Scientist: What surface does this antibody Fv cover on its target, a gene transfer agent family protein from Sphingomonas?

The target sequence is: MATPIGGVRFEAGGRTRSLRFTTNALCMAEEALDKRVIEIATELEMGVGVRTLRTLFWAGGDDQQATMAQVGDLIDEIGVRKATELALDAFAAAFPVTEGKGGGEANPQ

The starting design is: VH: EVQLVESGGGLVQPGGSLRLSCAASGFSILMYAMHWVRQAPGKGLEWVASIFSFLGSTYYADSVKGRFTISADTSKNTAYLQMNSLRAEDTAVYYCARVFFLSYDYWGQGTLVTVSS VL: DIQMTQSPSSLSASVGDRVTITCRASQRVDDDAPFAWYQQKPGKAPKLLIYSASERESGVPSRFSGSRSGTDFTLTISSLQPEDFATYYCQQMLSWDDVTFGQGTKVEIK

Predicted starting complex, target first:
Amino acid sequence: MATPIGGVRFEAGGRTRSLRFTTNALCMAEEALDKRVIEIATELEMGVGVRTLRTLFWAGGDDQQATMAQVGDLIDEIGVRKATELALDAFAAAFPVTEGKGGGEANPQ
Amino acid sequence: EVQLVESGGGLVQPGGSLRLSCAASGFSILMYAMHWVRQAPGKGLEWVASIFSFLGSTYYADSVKGRFTISADTSKNTAYLQMNSLRAEDTAVYYCARVFFLSYDYWGQGTLVTVSS
Amino acid sequence: DIQMTQSPSSLSASVGDRVTITCRASQRVDDDAPFAWYQQKPGKAPKLLIYSASERESGVPSRFSGSRSGTDFTLTISSLQPEDFATYYCQQMLSWDDVTFGQGTKVEIK
């Protein structure tokens, strides 16, 4: 079973699913929550914001046609604590570490 | 399987220095705040320092500010505590711990630091 | 910083007893998220029992429960077992730079 590039895999709803935060998924989450990625990540680590968690599973999930209610049901099956851990792991996969010293790479955007 | 392994403890004279390491596996230290918590012999628990690598933020207990520096190398998945100007009252077992939901869900086994003449 | 005043400092109880340990926060905080309980056995690292004041960590027996009333936080062991001999600590973590522990309660089994 292959791990998605830049994401994580988990079992729910009777199948293997993936959670991956591409640039588009992060933009969707920022727009839906009216928050920057830094705020979102901090909330997750502190264990607050079930709305934030559901929005992230919607934006980064592997079923873009799922309703928010269906995503909420998925989180209920996984449990909020485990789902939060999966989201943080998916964040870590989305931000690869950069080795090196001096003038770290600025995003050319 | 989440694991944390501390190393670098030992016997040191007052005024000396030590560097502690906390090697993490089973998760990325980028996305979890990592803390050092110490316990003097026969005493309770005391928070020492915090790092959240994603933000690059660090925090220190008043008792260690200016003497201790917490850092992390996310490419090695390892946190560090540089302890300078050590005092007898710094004698303790030093634990690294992962923060999740404003609590410590995983701890290392600890590394003993003894500061004496 | 919030101080956590834990009582009693020690207690002795028999297997099967109900044991209650209390921490009082020096300030009222209307959020349960910052509050946790730990168990520590001699020579071992602390182990998380309760997070968010009342939520039991995975793998923790159901005889452990946490509750809150105002500034008072309570850990209850409903039927003490021989393996519950340990020292228990409460903790607050309002933020990553505001972390304090109670002074501990040593539970001795008669």

Colleague: It covers a mostly helical face that mixes hydrophobic and charged side chains. All structures and binding outcomes here are computed predictions, not measurements. Numbering is sequential along each chain; binder residues carry VH or VL, and unprefixed residues are the target's. Each trial is compared with the template, the best design so far.

Scientist: Does VH A33S, in CDR-H1, compromise recognition of the target?

Colleague: No, predicted recognition is essentially unaffected. The pose shifts, but serine keeps alanine's hydrogen bond to E45. That bond uses the binder's backbone, which may be why either small residue serves.

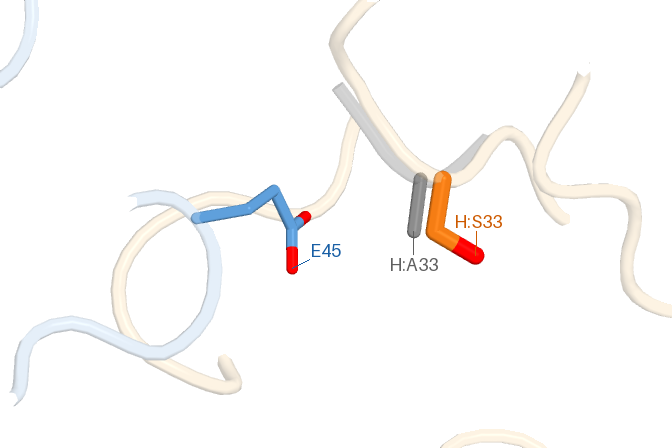
VH A33S beside E45, with the old side chain gray, the new one orange and target residues blue. Each close-up shows one of several predicted models, with close polar atoms joined by dashes; the discussion ignores those that don't recur across predictions.

Scientist: Does VL Y51N, in the framework, push affinity up or down?

Colleague: Down, by prediction. Tyrosine rests against R81, whereas asparagine hydrogen-bonds to it. The new bond apparently does not compensate for replacing the ring with a small polar group.

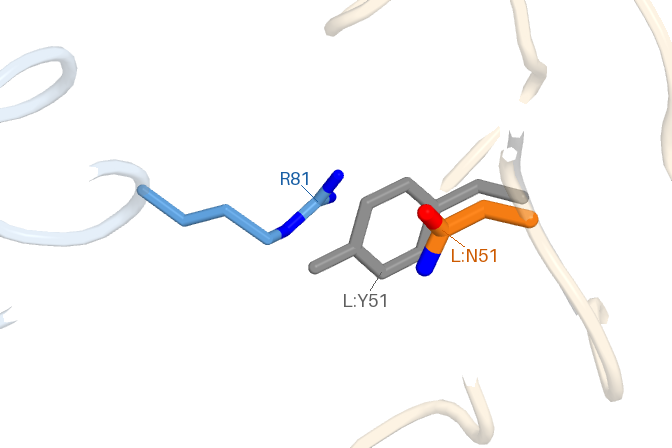
VL Y51N beside target R81.

Scientist: Does the VH V99N variant bind less well than the template?

Colleague: No, it is expected to bind about as well. This CDR-H3 valine only grazes E45. Asparagine lies against it and adds a hydrogen bond, perhaps offset by the cost of stripping water from its amide.

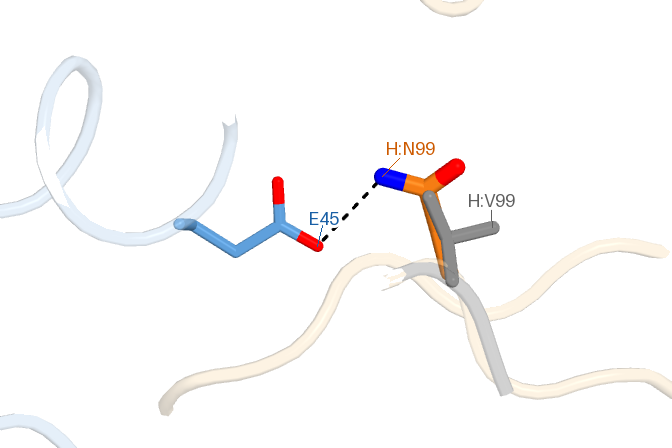
VH V99N beside target E45.

Scientist: Briefly, how does VH F100T change binding?

Colleague: It severely erodes predicted binding. This CDR-H3 phenylalanine nestles among R81, T84, E85 and L88, and threonine is probably too short to fill that space. The variant cannot be placed reliably on the target, so its contacts are uncertain.

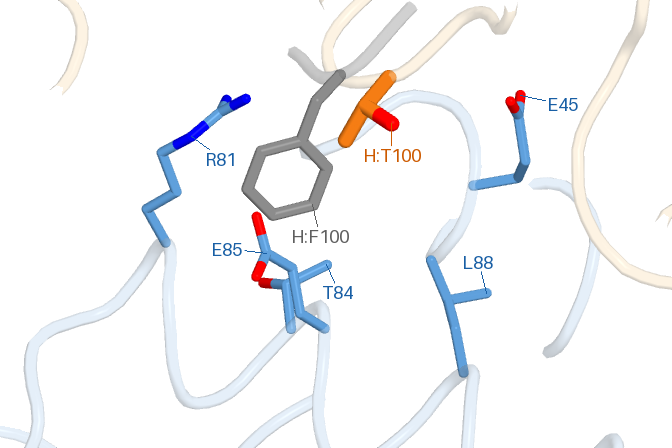
VH F100T with target E45, R81, T84, E85 and L88.

Scientist: Does VH L55A, in CDR-H2, compromise recognition?

Colleague: No, predicted recognition improves, and this becomes the template. Leucine leans on I38, which alanine hardly reaches, but VH F52 and VL W96 both gain contact with T42. Removing bulk may let those aromatic rings settle closer.

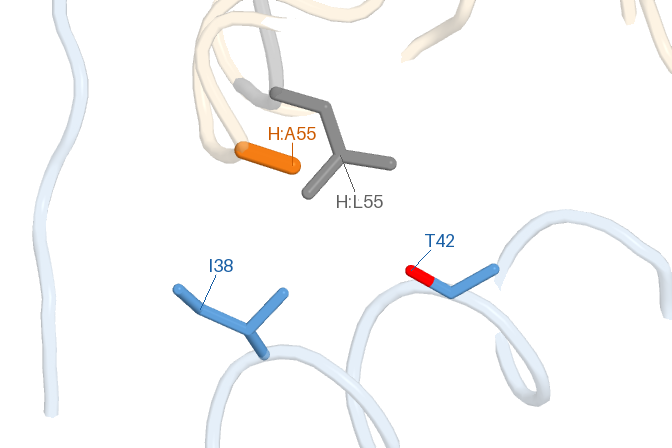
VH L55A with target I38 and T42.

Scientist: On this template, which way does VL Y51N push affinity?

Colleague: Down again, in the prediction. Asparagine now scarcely meets R81, where tyrosine rests. VH F52 gains contact with E45, but VH R98 loses its salt bridge to E85. A small polar residue seems ill suited here on either template.

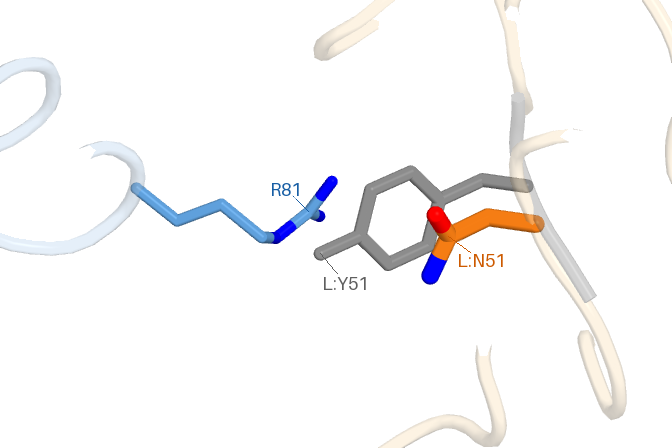
VL Y51N near target R81.

Scientist: Does the VH F100S variant bind less well than the template?

Colleague: Yes, far less well, as modelled. Serine gives up the ring's broad packing and only brushes E45 and R81. Neighbouring VH F101 also loses its main-chain hydrogen bond with E45, suggesting that the ring helps seat the loop. New contacts, VH F52 with E45 and VH F54 with P108, do not compensate.

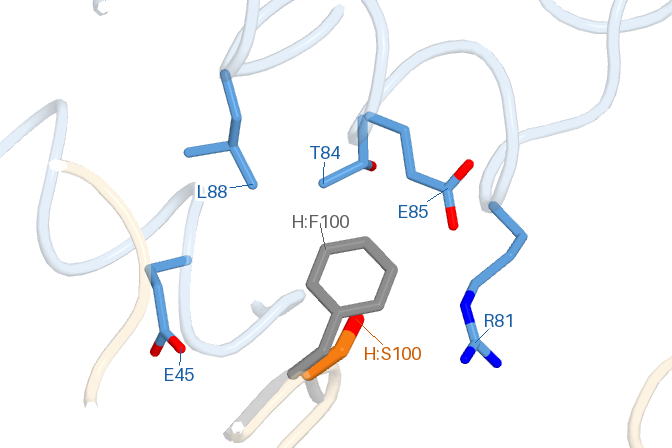
VH F100S with target E45, R81, T84, E85 and L88.

Scientist: Explain what VH Y32P does to binding.

Colleague: It sharply erodes computed binding. The CDR-H1 tyrosine covers L88, while proline merely skims E45. The pose shifts, bringing VH M31 against A41 and VH A55 against I38, but breaking the VH F101 bond to E45 and the VL W96 contact with T42. Besides removing an aromatic ring, proline restricts the backbone and may distort the loop.

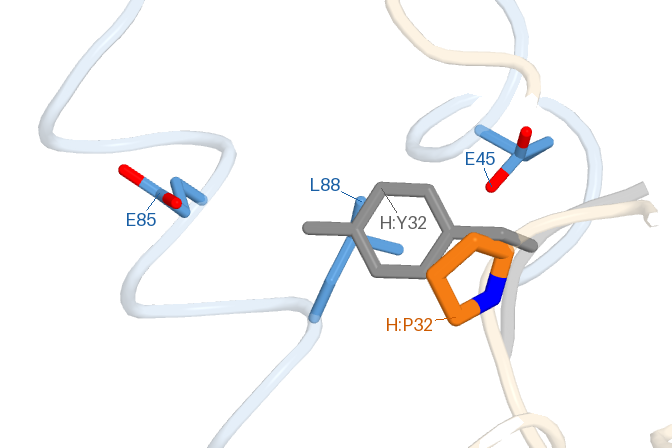
VH Y32P with target E45, E85 and L88.

Scientist: Is recognition compromised by VH L30M, also in CDR-H1?

Colleague: No, it is predicted to stay about the same. Leucine hardly reaches F95, while the longer methionine lies against F95 and A106 in a shifted pose. The contacts do not explain why this brings no gain.

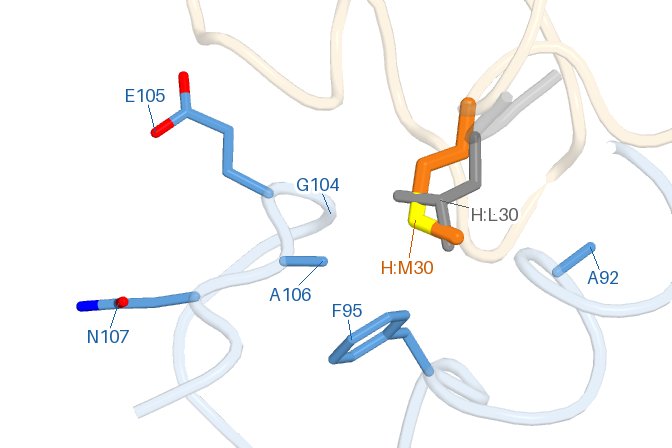
VH L30M with nearby target residues, including A92, F95 and A106.

Scientist: I'd like your view on whether VH V99S moves affinity up or down.

Colleague: Up, by prediction, so it joins VH L55A in the template. Serine turns valine's faint contact with E45 into a hydrogen bond, while the pose shifts and VH R98 loses its salt bridge to E85. Asparagine also bonds to E45, without benefit, so serine's compactness may matter, though the two substitutions are made on different templates.

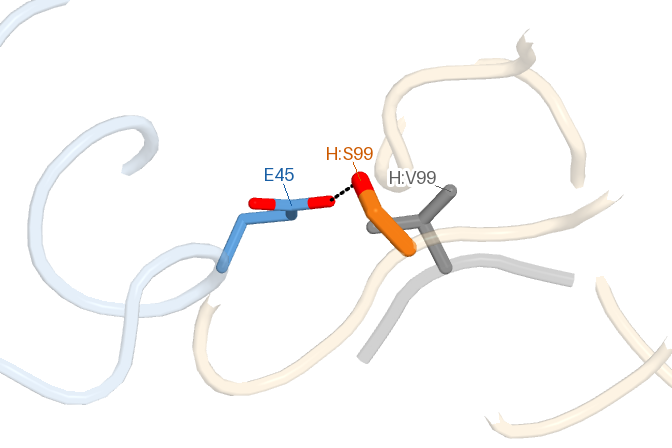
VH V99S beside target E45.

Scientist: Does the VL Y51I variant bind less well than this template?

Colleague: No, about equally well, as computed. Isoleucine keeps little of tyrosine's contact with R81, and VH F54 gains contact with F91. Lost packing alone therefore cannot explain the asparagine results; a sizeable, largely nonpolar side chain may be what counts.

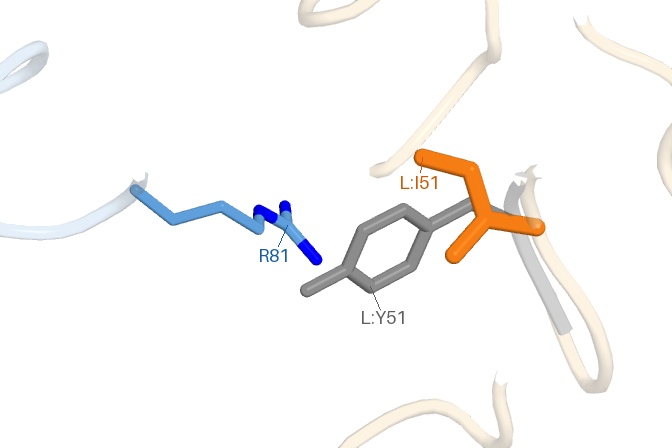
VL Y51I beside target R81.

Scientist: How does VH F52E, in CDR-H2, change binding?

Colleague: It greatly weakens predicted binding. Phenylalanine sits against A41 and T42. Glutamate trades that for a hydrogen bond to T42, and VL W96 loses its hydrogen bond to E45. Both removing the ring and putting negative charge near E45 are plausible costs.

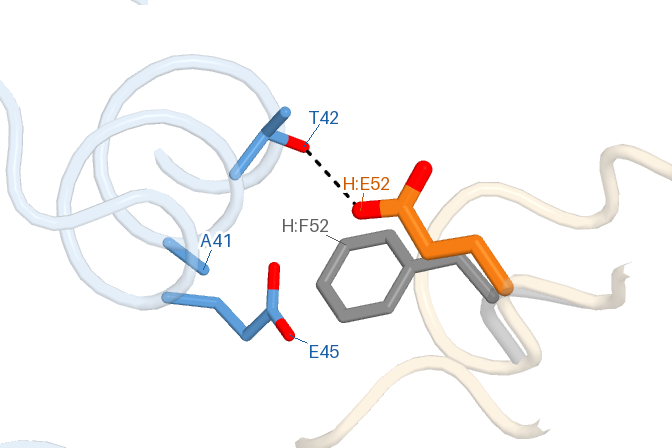
VH F52E with target A41, T42 and E45.

Scientist: Does VH F52Y compromise recognition?

Colleague: No, modelled recognition is about unchanged. Packing against A41 and T42 gives way to a hydrogen bond with the T42 backbone. VH F54 meets P108, and VH R98 regains its salt bridge to E85. Keeping an uncharged aromatic residue seems sufficient.

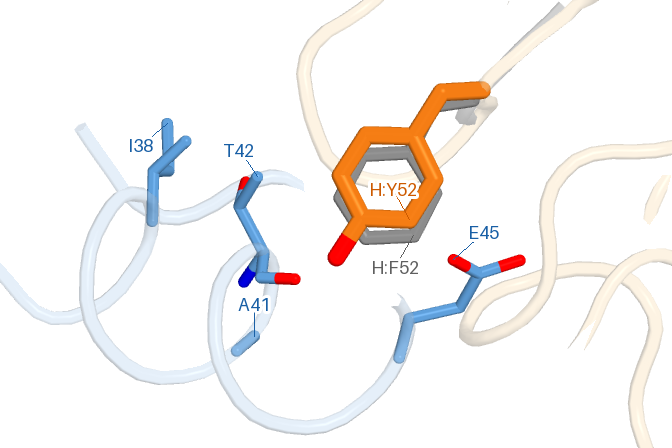
VH F52Y with target I38, A41, T42 and E45.

Scientist: Would you expect VH L102K, in CDR-H3, to raise or lower affinity?

Colleague: Neither, it seems from the prediction. Both residues lie against M46. Lysine's hydrocarbon stem can probably stand in for leucine while its charged tip stays in water.

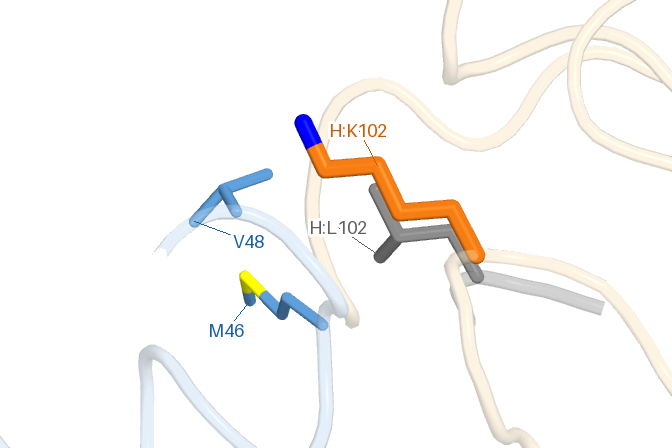
VH L102K with target M46 and V48.

Scientist: Does the VH F100H variant bind less well than the template?

Colleague: Yes, its predicted binding is weaker. Histidine keeps contact with R81, rests against E45 and hydrogen-bonds to that residue's backbone, while VH F54 gains contact with F91. But the packing against T84, E85 and L88 is gone. The loss is milder than with serine or threonine, suggesting that a smaller, more polar ring partly replaces phenylalanine.

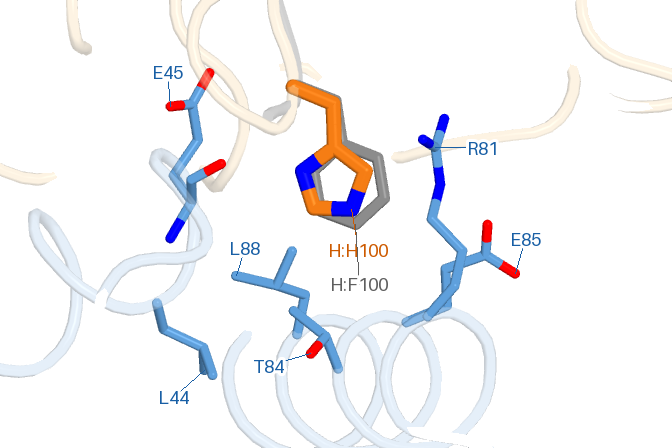
VH F100H with target L44, E45, R81, T84, E85 and L88.

Scientist: Which design is best overall?

Colleague: The one carrying VH L55A/V99S. It is predicted to bind far better than the starting design, and its interface is modelled with confidence.

Its sequence is: VH: EVQLVESGGGLVQPGGSLRLSCAASGFSILMYAMHWVRQAPGKGLEWVASIFSFAGSTYYADSVKGRFTISADTSKNTAYLQMNSLRAEDTAVYYCARSFFLSYDYWGQGTLVTVSS VL: DIQMTQSPSSLSASVGDRVTITCRASQRVDDDAPFAWYQQKPGKAPKLLIYSASERESGVPSRFSGSRSGTDFTLTISSLQPEDFATYYCQQMLSWDDVTFGQGTKVEIK

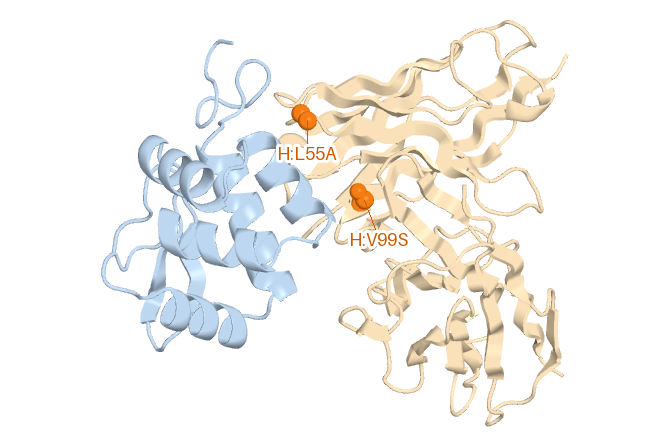
The final complex, with the target pale blue, the binder pale orange and the VH L55A/V99S side chains as orange spheres.

Scientist: What does this target want from a binder?

Colleague: The predictions favor aromatic and hydrophobic cover for its helices. VH F100 spans R81, T84, E85 and L88, and outperforms every replacement tried. Tyrosine suits VH position 32, beside L88, and either phenylalanine or tyrosine suits VH position 52, beside T42. VH M31 and VH F54 cover further hydrophobic surface, though no trial tests them.

They also favor hydrogen bonds around E45, supplied by VH S99, VL W96 and the backbones of VH A33 and VH F101. R81 pairs with the acidic VH D105 and VL E57, both untested. Small residues help in places, with alanine preferred to leucine at VH position 55 and serine to valine at VH position 99.

They disfavor smaller polar replacements for VH F100, proline for VH Y32, glutamate for VH F52 and asparagine for VL Y51. An added hydrogen bond does not by itself promise better predicted binding, particularly when it costs an aromatic ring its packing.